The target was a mammalian protein annotated as dihydrodiol dehydrogenase 3-like, isoform X4, and the chain used here may be only one domain of it.

Target sequence: MSQMRLFSLKMNDGHFMPMLGSGTSAPSKLAKGEVETAVKRAIDVGYRHIDSAYLYQNDEEIGRATQEKMADGTVKRDDIFYTTKVWGTFFRPELVQTGLQRSLRKLQLSYVDLCLIHYPIALKPGEDFFPRDTHGKIISDPVELCATWELHRSLLTTLPPQAMEKCKDAGLAKSIGVSNFNHEQLEKILNKPGLKHKPVCNQGEEEPPSSPAGSGPRSHRGKARANSGPGRPALPASAEGGGPGQELQ

The starting binder was a minibinder of 88 residues: MIRGWQVYENDEYVLIIFRNIFGGITKIKLPRKDEDKEQILAVLKQALEIAKKEYELYKKEGLLDEEDIKNYENAIEKFKKIIEELER

This is the structural model for those sequences.
């Protein structure tokens, strides 16, 4: 019997998530060549939840490590719970599945167990993770290019969840959720007319939310910025700087 | 200050703090409710087993300094004590 099933939280969609996991979130102190070894060590010692994101740019290393541990019989695919996160440059409905499929190809997986909206900020589509205008300011994806529009408007929070629901229905993700949403942003999703799948979690970063997702303190996470390296701008704090930090409901 | 695992408890909760393999720090707070006793035990037992395996593997590979060793040994002992208390 897999340890994942012995020691998991049942989510609101009936799937089970391991309570003790190993995050691969940025900022990682590991050099890129060290990620593959670290994932193999984590699996060897009993971690069964690997929490990553497209932004962290380490899916290929994670994929090689987990393929090796499946090939040598340490784990089966069903023993491992993979979390990934869709980055803001893929928040247009027609791009969300493309973003997830990029992660899946690099991970060498046909599905992930949990797919999250990484942060409630849509960004200009493209290969630049942090698109900037000529003044150095981050370019949000338009509903409008007007600086007065807030990025957590119901349109933004509505569109990514709908496209995420399609990823779940297509079998690319078994569960879907959000990350770094505040109370108002989460309520807008939960109260959306026609909601088909509730988010299974809100991976938070600072204070527990007052809604059903917040039970006890949030796990400590790494730096708020996605990366402290050159060329990465500061964004509002990210919940995913540390480990898998799952809150019990 | 957080190197490896740390465990804290009081009448209201058990708090587990650990540094994962990527350097991030994870905190798990388990409210001490009688109806959750079996769930709390299950979490603590899994954490104990992982911590023991981590300790042996990292010690074998020479990855732990003296402070790390002390932190692992203290945490493992605390896990055992809390588990014994709850199984009483």
């Amino acid at each position: 019997m897999s340890q994942m099933r012995l020691f998991s939280l049942k989510m609101n969609d009936g799937h089970f998530m391991p309570m003790l996991g190993s995050g691969t979130s940025a900022p990682s102190k590991l050099a890129k060549g060290e990620v593959e070894t670290a994932v193999k060590r984590a699996i060897d010692v009993g971690y069964r939840h690997i929490d990553s994101a497209y932004l962290y740019q380490n899916d290929e290393e994670i994929g090689r490590a987990t393929q090796e541990k499946m090939a040598d019989g340490t784990v089966k695919r069903d023993d491992i719970f993979y979390t990934t996160k869709v980055w803001g440059t893929f928040f247009r409905p027609e791009l969300v599945q493309t973003g997830l499929q990029r992660s899946l190809r690099k991970l060498q997986l046909s599905y992930v167990d949990l797919c999250l909206i990484h942060y409630p900020i849509a960004l200009k589509p493209g290969e630049d993770f942090f698109p900037r205008d000529t003044h150095g300011k981050i370019i949000s994806d338009p509903v409008e290019l007007c600086a007065t529009w807030e990025l957590h408007r119901s349109l933004l929070t509505t569109l990514p969840p709908q496209a995420m629901e399609k990823c779940k229905d297509a079998g690319l993700a078994k569960s879907i959720g959000v990350s770094n949403f505040n109370h108002e942003q989460l309520e807008k999703i939960l109260n959306k007319p026609g909601l088909k799948h509730k988010p299974v979690c809100n991976q938070g970063e600072e204070e527990p939310p007052s809604s059903p997702a917040g039970s006890g303190p949030r796990s400590h996470r790494g730096k708020a910025r996605a990366n402290s390296g050159p060329g990465r701008p500061a964004l509002p704090a990210s919940a995913e700087g540390g480990g898998p930090g799952q809150e019990l409901q | 200050m957080i190197r490896g695992w740390q465990v804290y408890e009081n009448d209201e909760y058990v708090l587990i703090i650990f540094r994962n393999i990527f350097g991030g720090i994870t905190k798990i707070k388990l409210p001490r409710k009688d109806e959750d006793k079996e769930q709390i035990l299950a979490v603590l037992k899994q954490a104990l087993e992982i911590a023991k395996k981590e300790y042996e593997l990292y010690k074998k590979e020479g990855l732990l300094d003296e402070e790390d060793i002390k932190n692992y040994e203290n945490a493992i002992e605390k896990f055992k004590k809390i588990i014994e208390e709850l199984e009483r």

The site on the target combined a helix bearing Ala38, Arg41, Ala42 and Val45 with loops around Phe7, Leu20 to Ala26, and Tyr47. The binder laid its first helix, its strands and a loop against this surface. All the structures and binding outcomes that follow were computed, and no experiment stands behind them. Each mutant was built on the best design so far, which we will call the reference, and compared with it.

## Mutant 1: Asn20→Gln

We began in a binder loop with Asn20→Gln, which left predicted binding about the same. The asparagine had only brushed the target's Ser22 and Gly23, whereas the longer glutamine rested against Gly23. As the pose shifted, binder Phe22 gave up that same glycine and picked up target Ser25 and Ala26. Contacts seemed to have been traded with little net gain, and the edit was not kept.

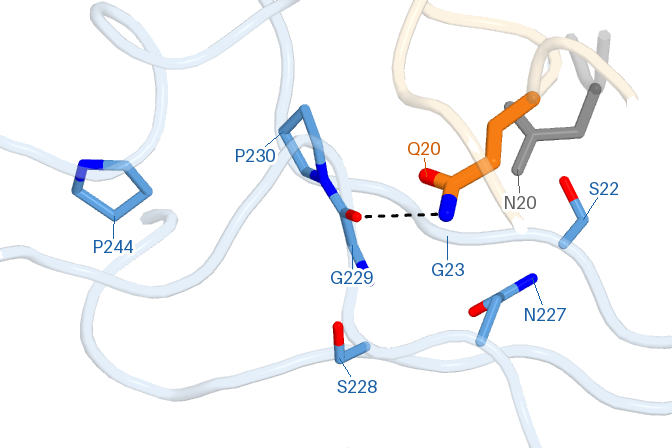
Asn20→Gln near the target's Ser22 and Gly23, with the old side chain in gray, the new one in orange and target residues in blue. Dashes in these pictures mark polar contacts in a single prediction; the description keeps to bonds found in a majority of the models.

## Mutant 2: Glu54→Lys

Glu54→Lys, in the binder's first helix, was predicted to weaken binding. The glutamate had lain against the target's Val45 and Tyr47 and made a hydrogen bond to the tyrosine. Lysine reverses the charge and cannot accept such a bond, which may have been the cost. The mutant could not be placed reliably on the target, however, so its contacts were unknown. Glutamate stayed.

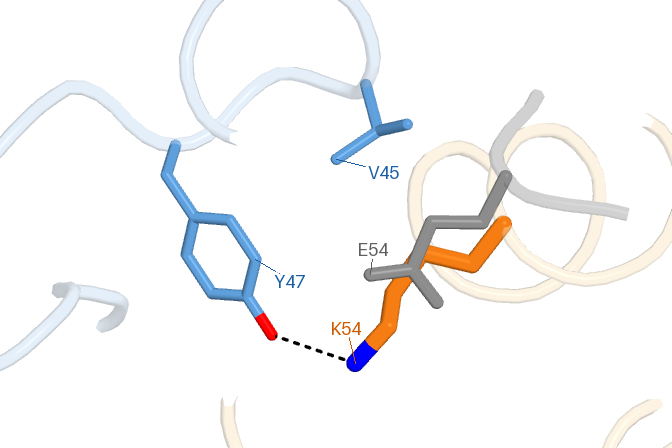
Glu54→Lys beside the target's Val45 and Tyr47.

## Mutant 3: Gln46→Phe

With Gln46→Phe, in the same helix, predicted binding was weaker. Glutamine had packed against target Phe7, and phenylalanine kept that contact while also reaching target Leu20 in a shifted pose. The added hydrophobic contact does not explain the loss, though a rigid ring may simply have fitted poorly here. We stayed with the starting design.

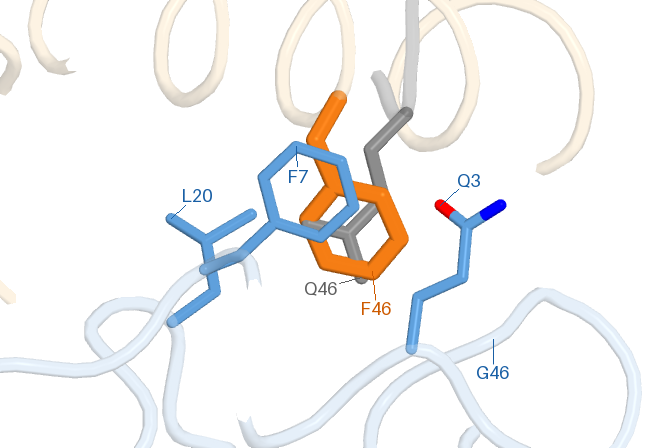
Gln46→Phe with the target's Gln3, Phe7, Leu20 and Gly46.

## Mutant 4: Phe22→Pro

The loop edit Phe22→Pro was computed to be favorable. The phenylalanine had spread across the target's Gly23, Thr24, Leu30, Val35, Ala38 and Val39, while proline made a smaller footprint on Ala26 and Val35. The pose adjusted, binder Asn20 gained a hydrogen bond to target Ser22, and binder Val43 lost touch with target Phe7.

Why might less contact have helped? Proline restricts the backbone, and removing the bulky ring may have let the loop settle where its neighbor could form that hydrogen bond. This mutant became the reference.

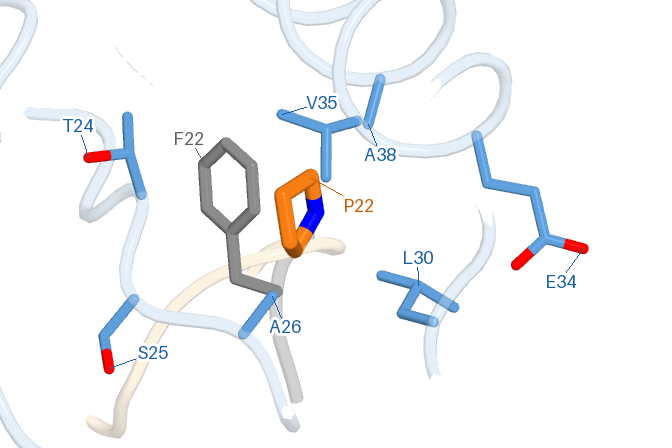
Phe22→Pro among the target's Thr24, Ala26, Leu30, Val35 and Ala38.

## Mutant 5: Lys27→Val

For Lys27→Val, in the binder's third strand, the predicted effect was negative. Lysine had grazed target Gly243, and valine just reached target Pro244. The pose moved, bringing binder Ala42 against target Leu6. Such marginal contacts offered no clear reason for the decline, and lysine was retained.

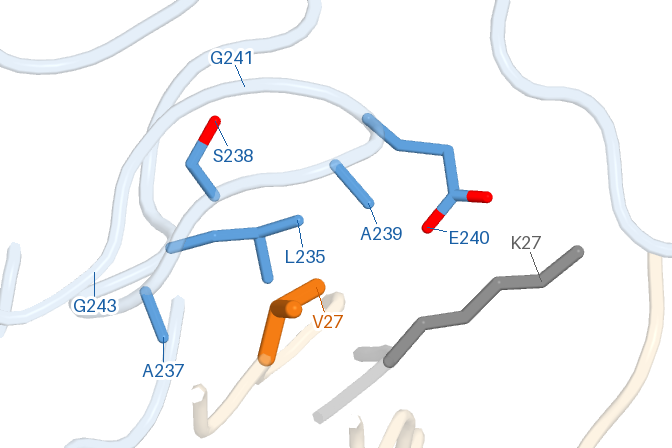
Lys27→Val near the target's Ala239, Glu240 and Gly243.

## Mutant 6: Ile21→Val and Gly24→Tyr

Together, the loop edits Ile21→Val and Gly24→Tyr weakened predicted binding. Isoleucine had lightly touched target Ala38, and valine made similarly faint contact with Ser22, Gly23 and Ala38. Where glycine had skimmed target Ser25, tyrosine packed against Gly23 and Ser25 and hydrogen-bonded to Asp51 in a shifted pose.

Glycine allows backbone angles that other residues resist, so strain in the loop might have outweighed these gains. We could not separate the two edits, and neither went forward.

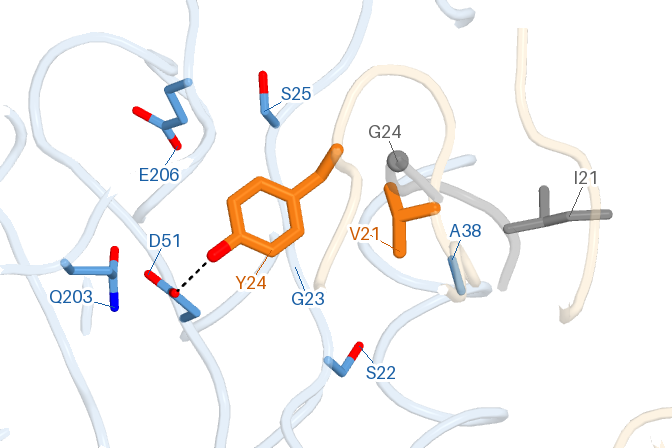
Ile21→Val and Gly24→Tyr with the target's Ser22, Gly23, Ser25, Ala38 and Asp51.

## Mutant 7: Tyr13→Gln and Ala47→Asp

Predicted binding was far weaker with Tyr13→Gln and Ala47→Asp. Tyr13, in the binder's second strand, had made no lasting contact with the target, and Ala47, in its first helix, had just reached target Leu20. No trustworthy pose emerged for the mutant. A carboxylate beside a leucine would be costly to bury, but losing the tyrosine could also have disturbed the binder's own fold. Both edits were dropped.

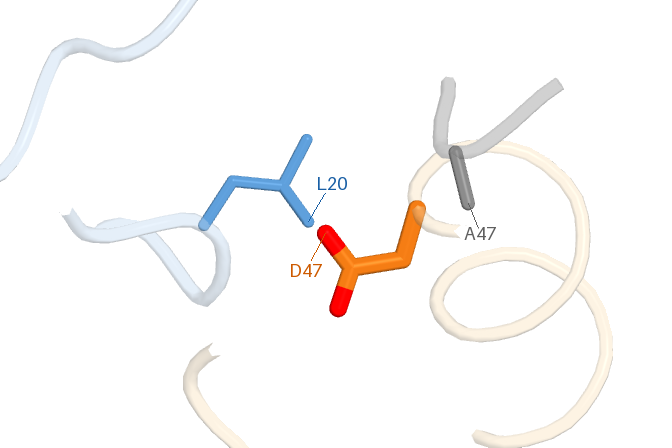
Ala47→Asp next to the target's Leu20.

## Mutant 8: Thr26→Arg

Thr26→Arg, in the binder's third strand, was predicted to strengthen binding. The short threonine had only skirted the target's Gly21, Ala239 and Glu240. Arginine hydrogen-bonded to the backbone of Gly21, packed against Asp51 and formed a salt bridge with it. In the adjusted pose, binder Ala42 also met target Leu6.

The likely explanation was reach combined with charge, since arginine could carry a positive, hydrogen-bonding tip all the way to the aspartate. The edit joined Pro22 in the new reference.

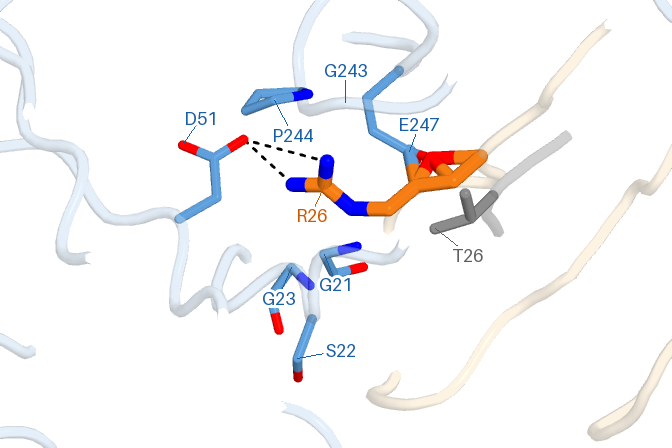
Thr26→Arg with the target's Gly21, Ser22, Gly23 and Asp51.

## Mutant 9: Arg26→Tyr and Leu57→Phe

The pair Arg26→Tyr and Leu57→Phe was computed to be unfavorable. Tyrosine packed on target Gly23 and hydrogen-bonded to its backbone, but arginine's links to Gly21 and Asp51 were gone. In the binder's helix, position 57 switched from target Arg41 to Val45. As the pose shifted, binder Asn20 gained a hydrogen bond to the backbone of target Gly21, while binder Glu61 lost its salt bridge to Arg41.

The broken charge pairs plausibly accounted for the decline, although neither edit could be blamed alone. The reference was unchanged.

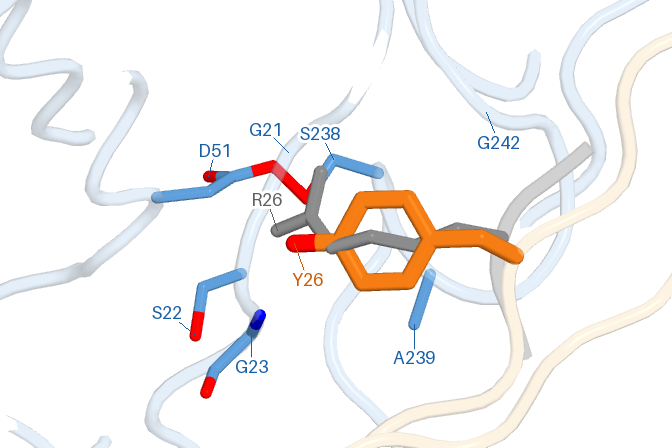
Arg26→Tyr near the target's Gly21, Gly23 and Asp51.

## Mutant 10: Gly23→Leu and Ile50→Tyr

Gly23→Leu in the loop and Ile50→Tyr in the helix had a strongly negative predicted effect. Glycine had been in faint contact with target Ser25, whereas leucine lay against Glu34 and Ala38. Tyrosine kept isoleucine's contacts with target Val45, Gly46 and Tyr47, adding Leu20 and a hydrogen bond to the Gly46 backbone. Binder Lys27 even gained a salt bridge to target Glu205 as the pose moved.

These gains did not explain the outcome. Loop strain or crowding by the tyrosine were possible causes, and both edits were discarded.

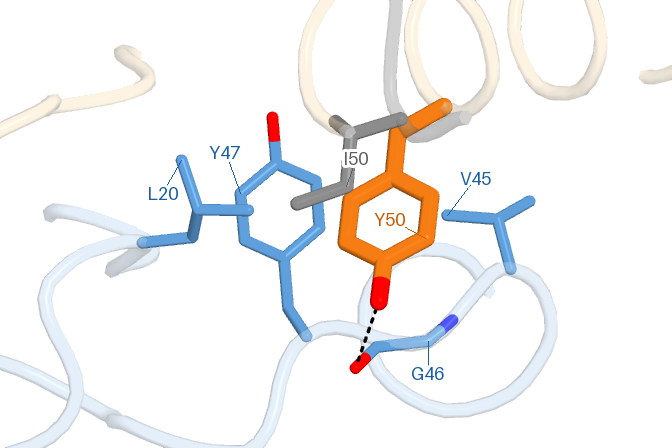
Ile50→Tyr against the target's Leu20, Val45, Gly46 and Tyr47.

## Mutant 11: Phe18→Tyr and Ala47→Leu

With Phe18→Tyr and Ala47→Leu, predicted binding was stronger. In the binder's second strand, tyrosine preserved the ring's packing on target Leu20 and Tyr47 and added a hydrogen bond to the backbone of Gly21. In the helix, leucine packed against target Leu20, which alanine had scarcely reached.

Both changes made chemical sense, one supplying a polar partner for the backbone and the other covering a hydrophobic side chain. But they came together, and the binder took up a different pose, so the credit could not be divided. Both entered the reference.

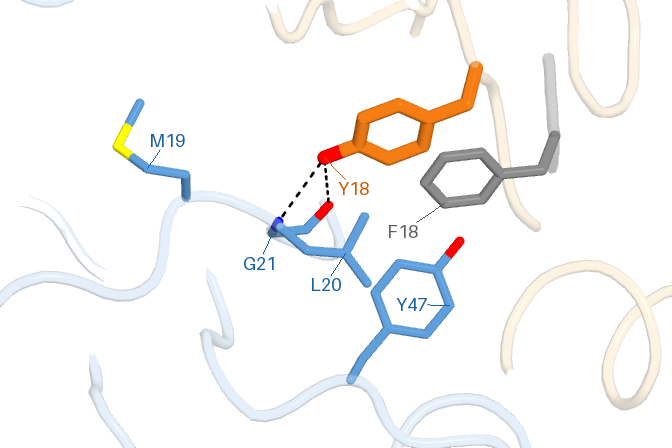
Phe18→Tyr with the target's Met19, Leu20, Gly21 and Tyr47.

## Mutant 12: Pro22→Leu and Glu35→Phe

The loop edits Pro22→Leu and Glu35→Phe made little difference to predicted binding. Proline had been resting on target Ala26 and Ala38. Leucine packed against Val35, Ala38 and Val39, and its backbone hydrogen-bonded to that of Ala26. Phenylalanine reached target Phe7 and Leu9, where glutamate had had no stable partner. With the shift in pose, binder Ile28 met target Met19, and binder Asn20 stopped packing on target Ser22.

So proline was not essential, at least in this combination, although opposing effects may have cancelled. Neither edit was adopted.

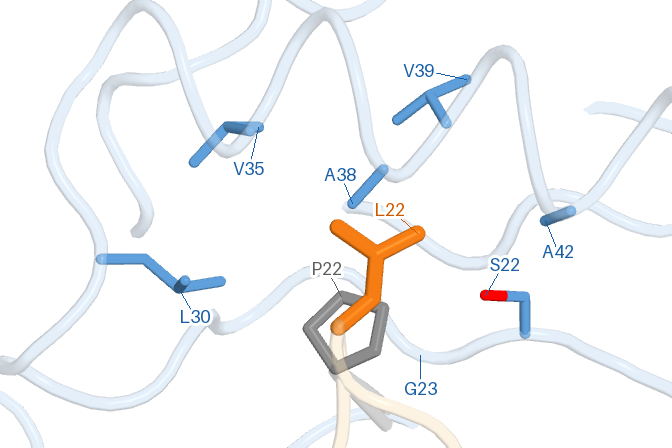
Pro22→Leu among the target's Leu30, Val35, Ala38 and Val39.

## Mutant 13: Gln46→Val

Gln46→Val was computed to be roughly neutral. In this reference, the glutamine hydrogen-bonded to the backbone of target Arg5 and Phe7. Valine lost those bonds and merely brushed target Gln3, while binder Ile28 gained contact with target Met19. The bonds apparently added little net benefit, perhaps because water could replace them. Glutamine remained.

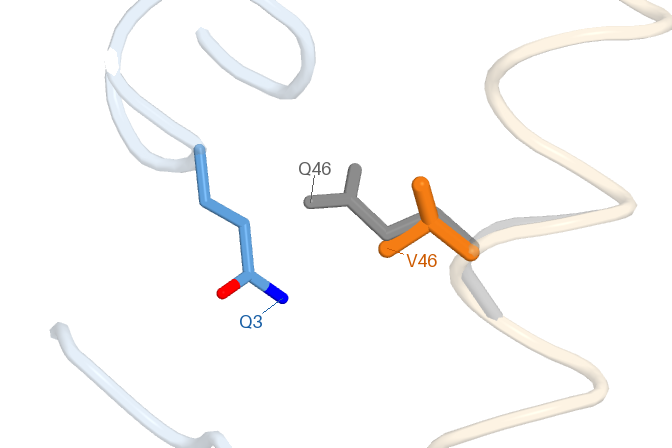
Gln46→Val near the target's Gln3, with the old binder laid onto the new pose.

## Mutant 14: Glu54→Val

Glu54→Val was predicted to weaken binding sharply. Valine still touched target Val45 but lost both the packing and the hydrogen bond with target Tyr47. The pose shifted, and binder Asn20 hydrogen-bonded to that tyrosine while losing its packing on target Ser22. Binder Pro22 and Gln46 gained packing on target Leu30 and Phe7, respectively, and binder Ile50 left Val45.

Taken with the lysine mutant, this suggested that position 54 needed glutamate's combination of length and a hydrogen-bond acceptor. We kept the glutamate.

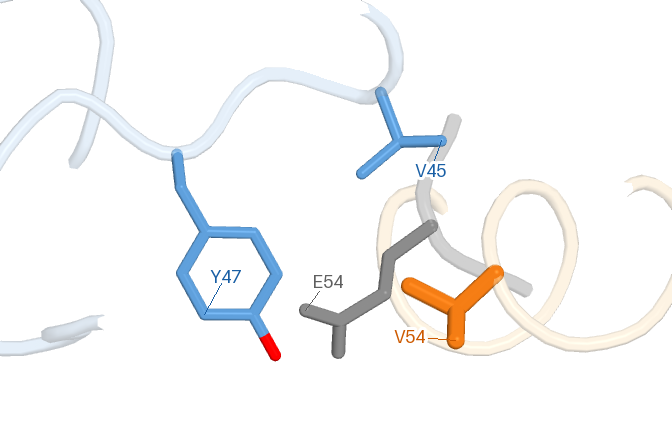
Glu54→Val facing the target's Val45 and Tyr47.

## Mutant 15: Asn20→Phe

The predicted effect of Asn20→Phe was negative. Asparagine had hydrogen-bonded to target Ser22 and packed on Ser22 and Tyr47. The ring instead lay against Arg41, Ala42, Val45 and Tyr47. In the shifted pose, binder Pro22 lost target Ala38, binder Ile50 lost target Val45, and binder Glu54 no longer packed on target Tyr47.

Since polar glutamine had been tolerated earlier, the ring probably cost a hydrogen bond and crowded out its neighbors. The edit was set aside.

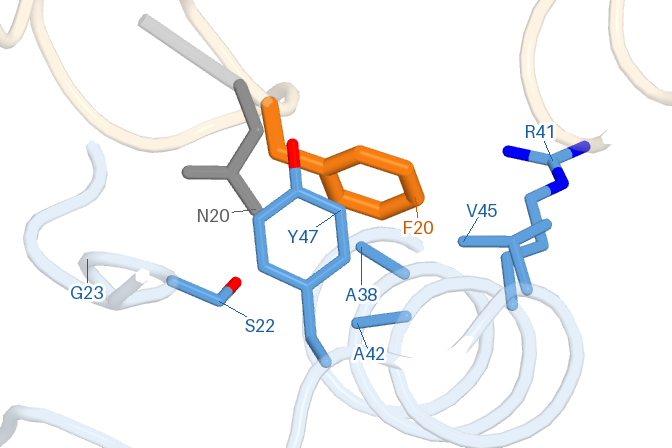
Asn20→Phe with the target's Ser22, Arg41, Ala42, Val45 and Tyr47.

## Mutant 16: Tyr8→Ala

Tyr8→Ala, in the binder's first strand, left predicted binding essentially unchanged. Neither side chain held a persistent contact with the target. The pose nevertheless moved: binder Pro22 gained target Val35, and binder Gly23 formed a backbone hydrogen bond with target Ser25. Meanwhile, binder Asn20 and Ile50 lost their packing on target Tyr47 and Val45, respectively. These exchanges seemed to balance, and the reference stood.

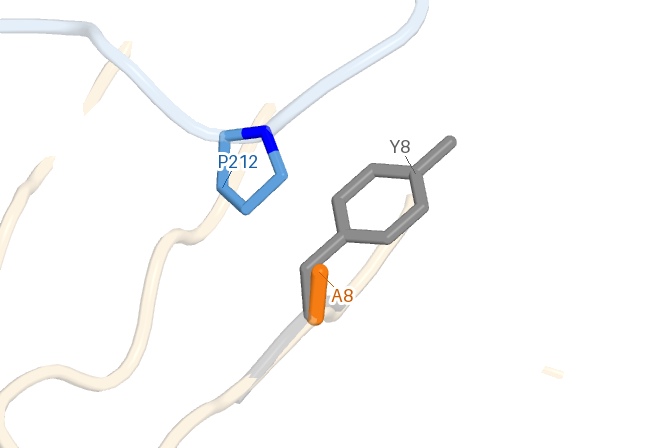
Tyr8→Ala shown with the target's Pro212, with the old binder laid onto the new pose.

## What the predictions favored

The best design overall was mutant 11, which carried Phe18→Tyr, Phe22→Pro, Thr26→Arg and Ala47→Leu. Its predicted binding was far stronger than that of the starting design, and its interface was modelled with confidence.

Final sequence: MIRGWQVYENDEYVLIIYRNIPGGIRKIKLPRKDEDKEQILAVLKQLLEIAKKEYELYKKEGLLDEEDIKNYENAIEKFKKIIEELER

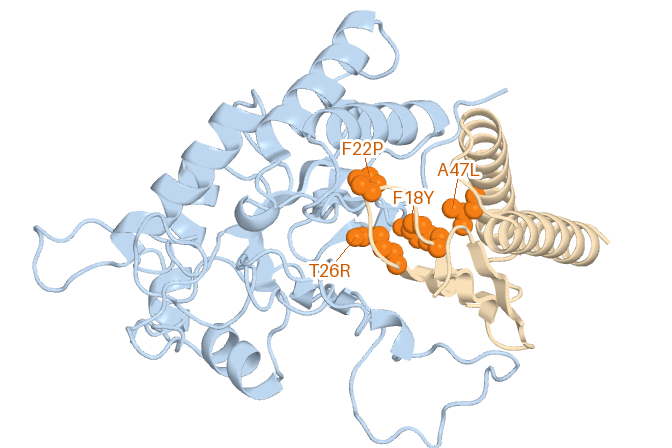
The final complex, with the target in pale blue, the binder in pale orange and the side chains that differ from the start as orange spheres.

What, then, did this target want? The predictions favored hydrophobic cover for its Leu20 and Phe7, with binder Tyr18, Ile28, Leu47 and Ile50 on the leucine, and Ile28 and Val43 on the phenylalanine. Around that patch they favored well-placed polar groups. The clearest cases were glutamate at binder position 54, bonded to target Tyr47, and arginine at 26, paired with target Asp51. Binder Tyr18 also reached the target's Gly21 backbone, while Leu57, Tyr58, Glu61 and Leu63 surrounded target Arg41, with Glu61 supplying the opposite charge.

In the binder's loop, the predictions favored a polar amide at 20 and proline over phenylalanine at 22. Position 46 tolerated glutamine or valine, and position 8 tolerated alanine. The changes to avoid were aromatic rings at 20 and 46, valine at 27, and lysine or valine at 54. Evidence from paired edits also suggested, less firmly, avoiding a negative charge at 47, tyrosine at 26 or 50, phenylalanine at 57, and replacement of the loop glycines at 23 and 24. Added bulk often brought more contacts without improving predicted binding, so the predictions favored side chains that fitted their partners and left neighboring interactions intact.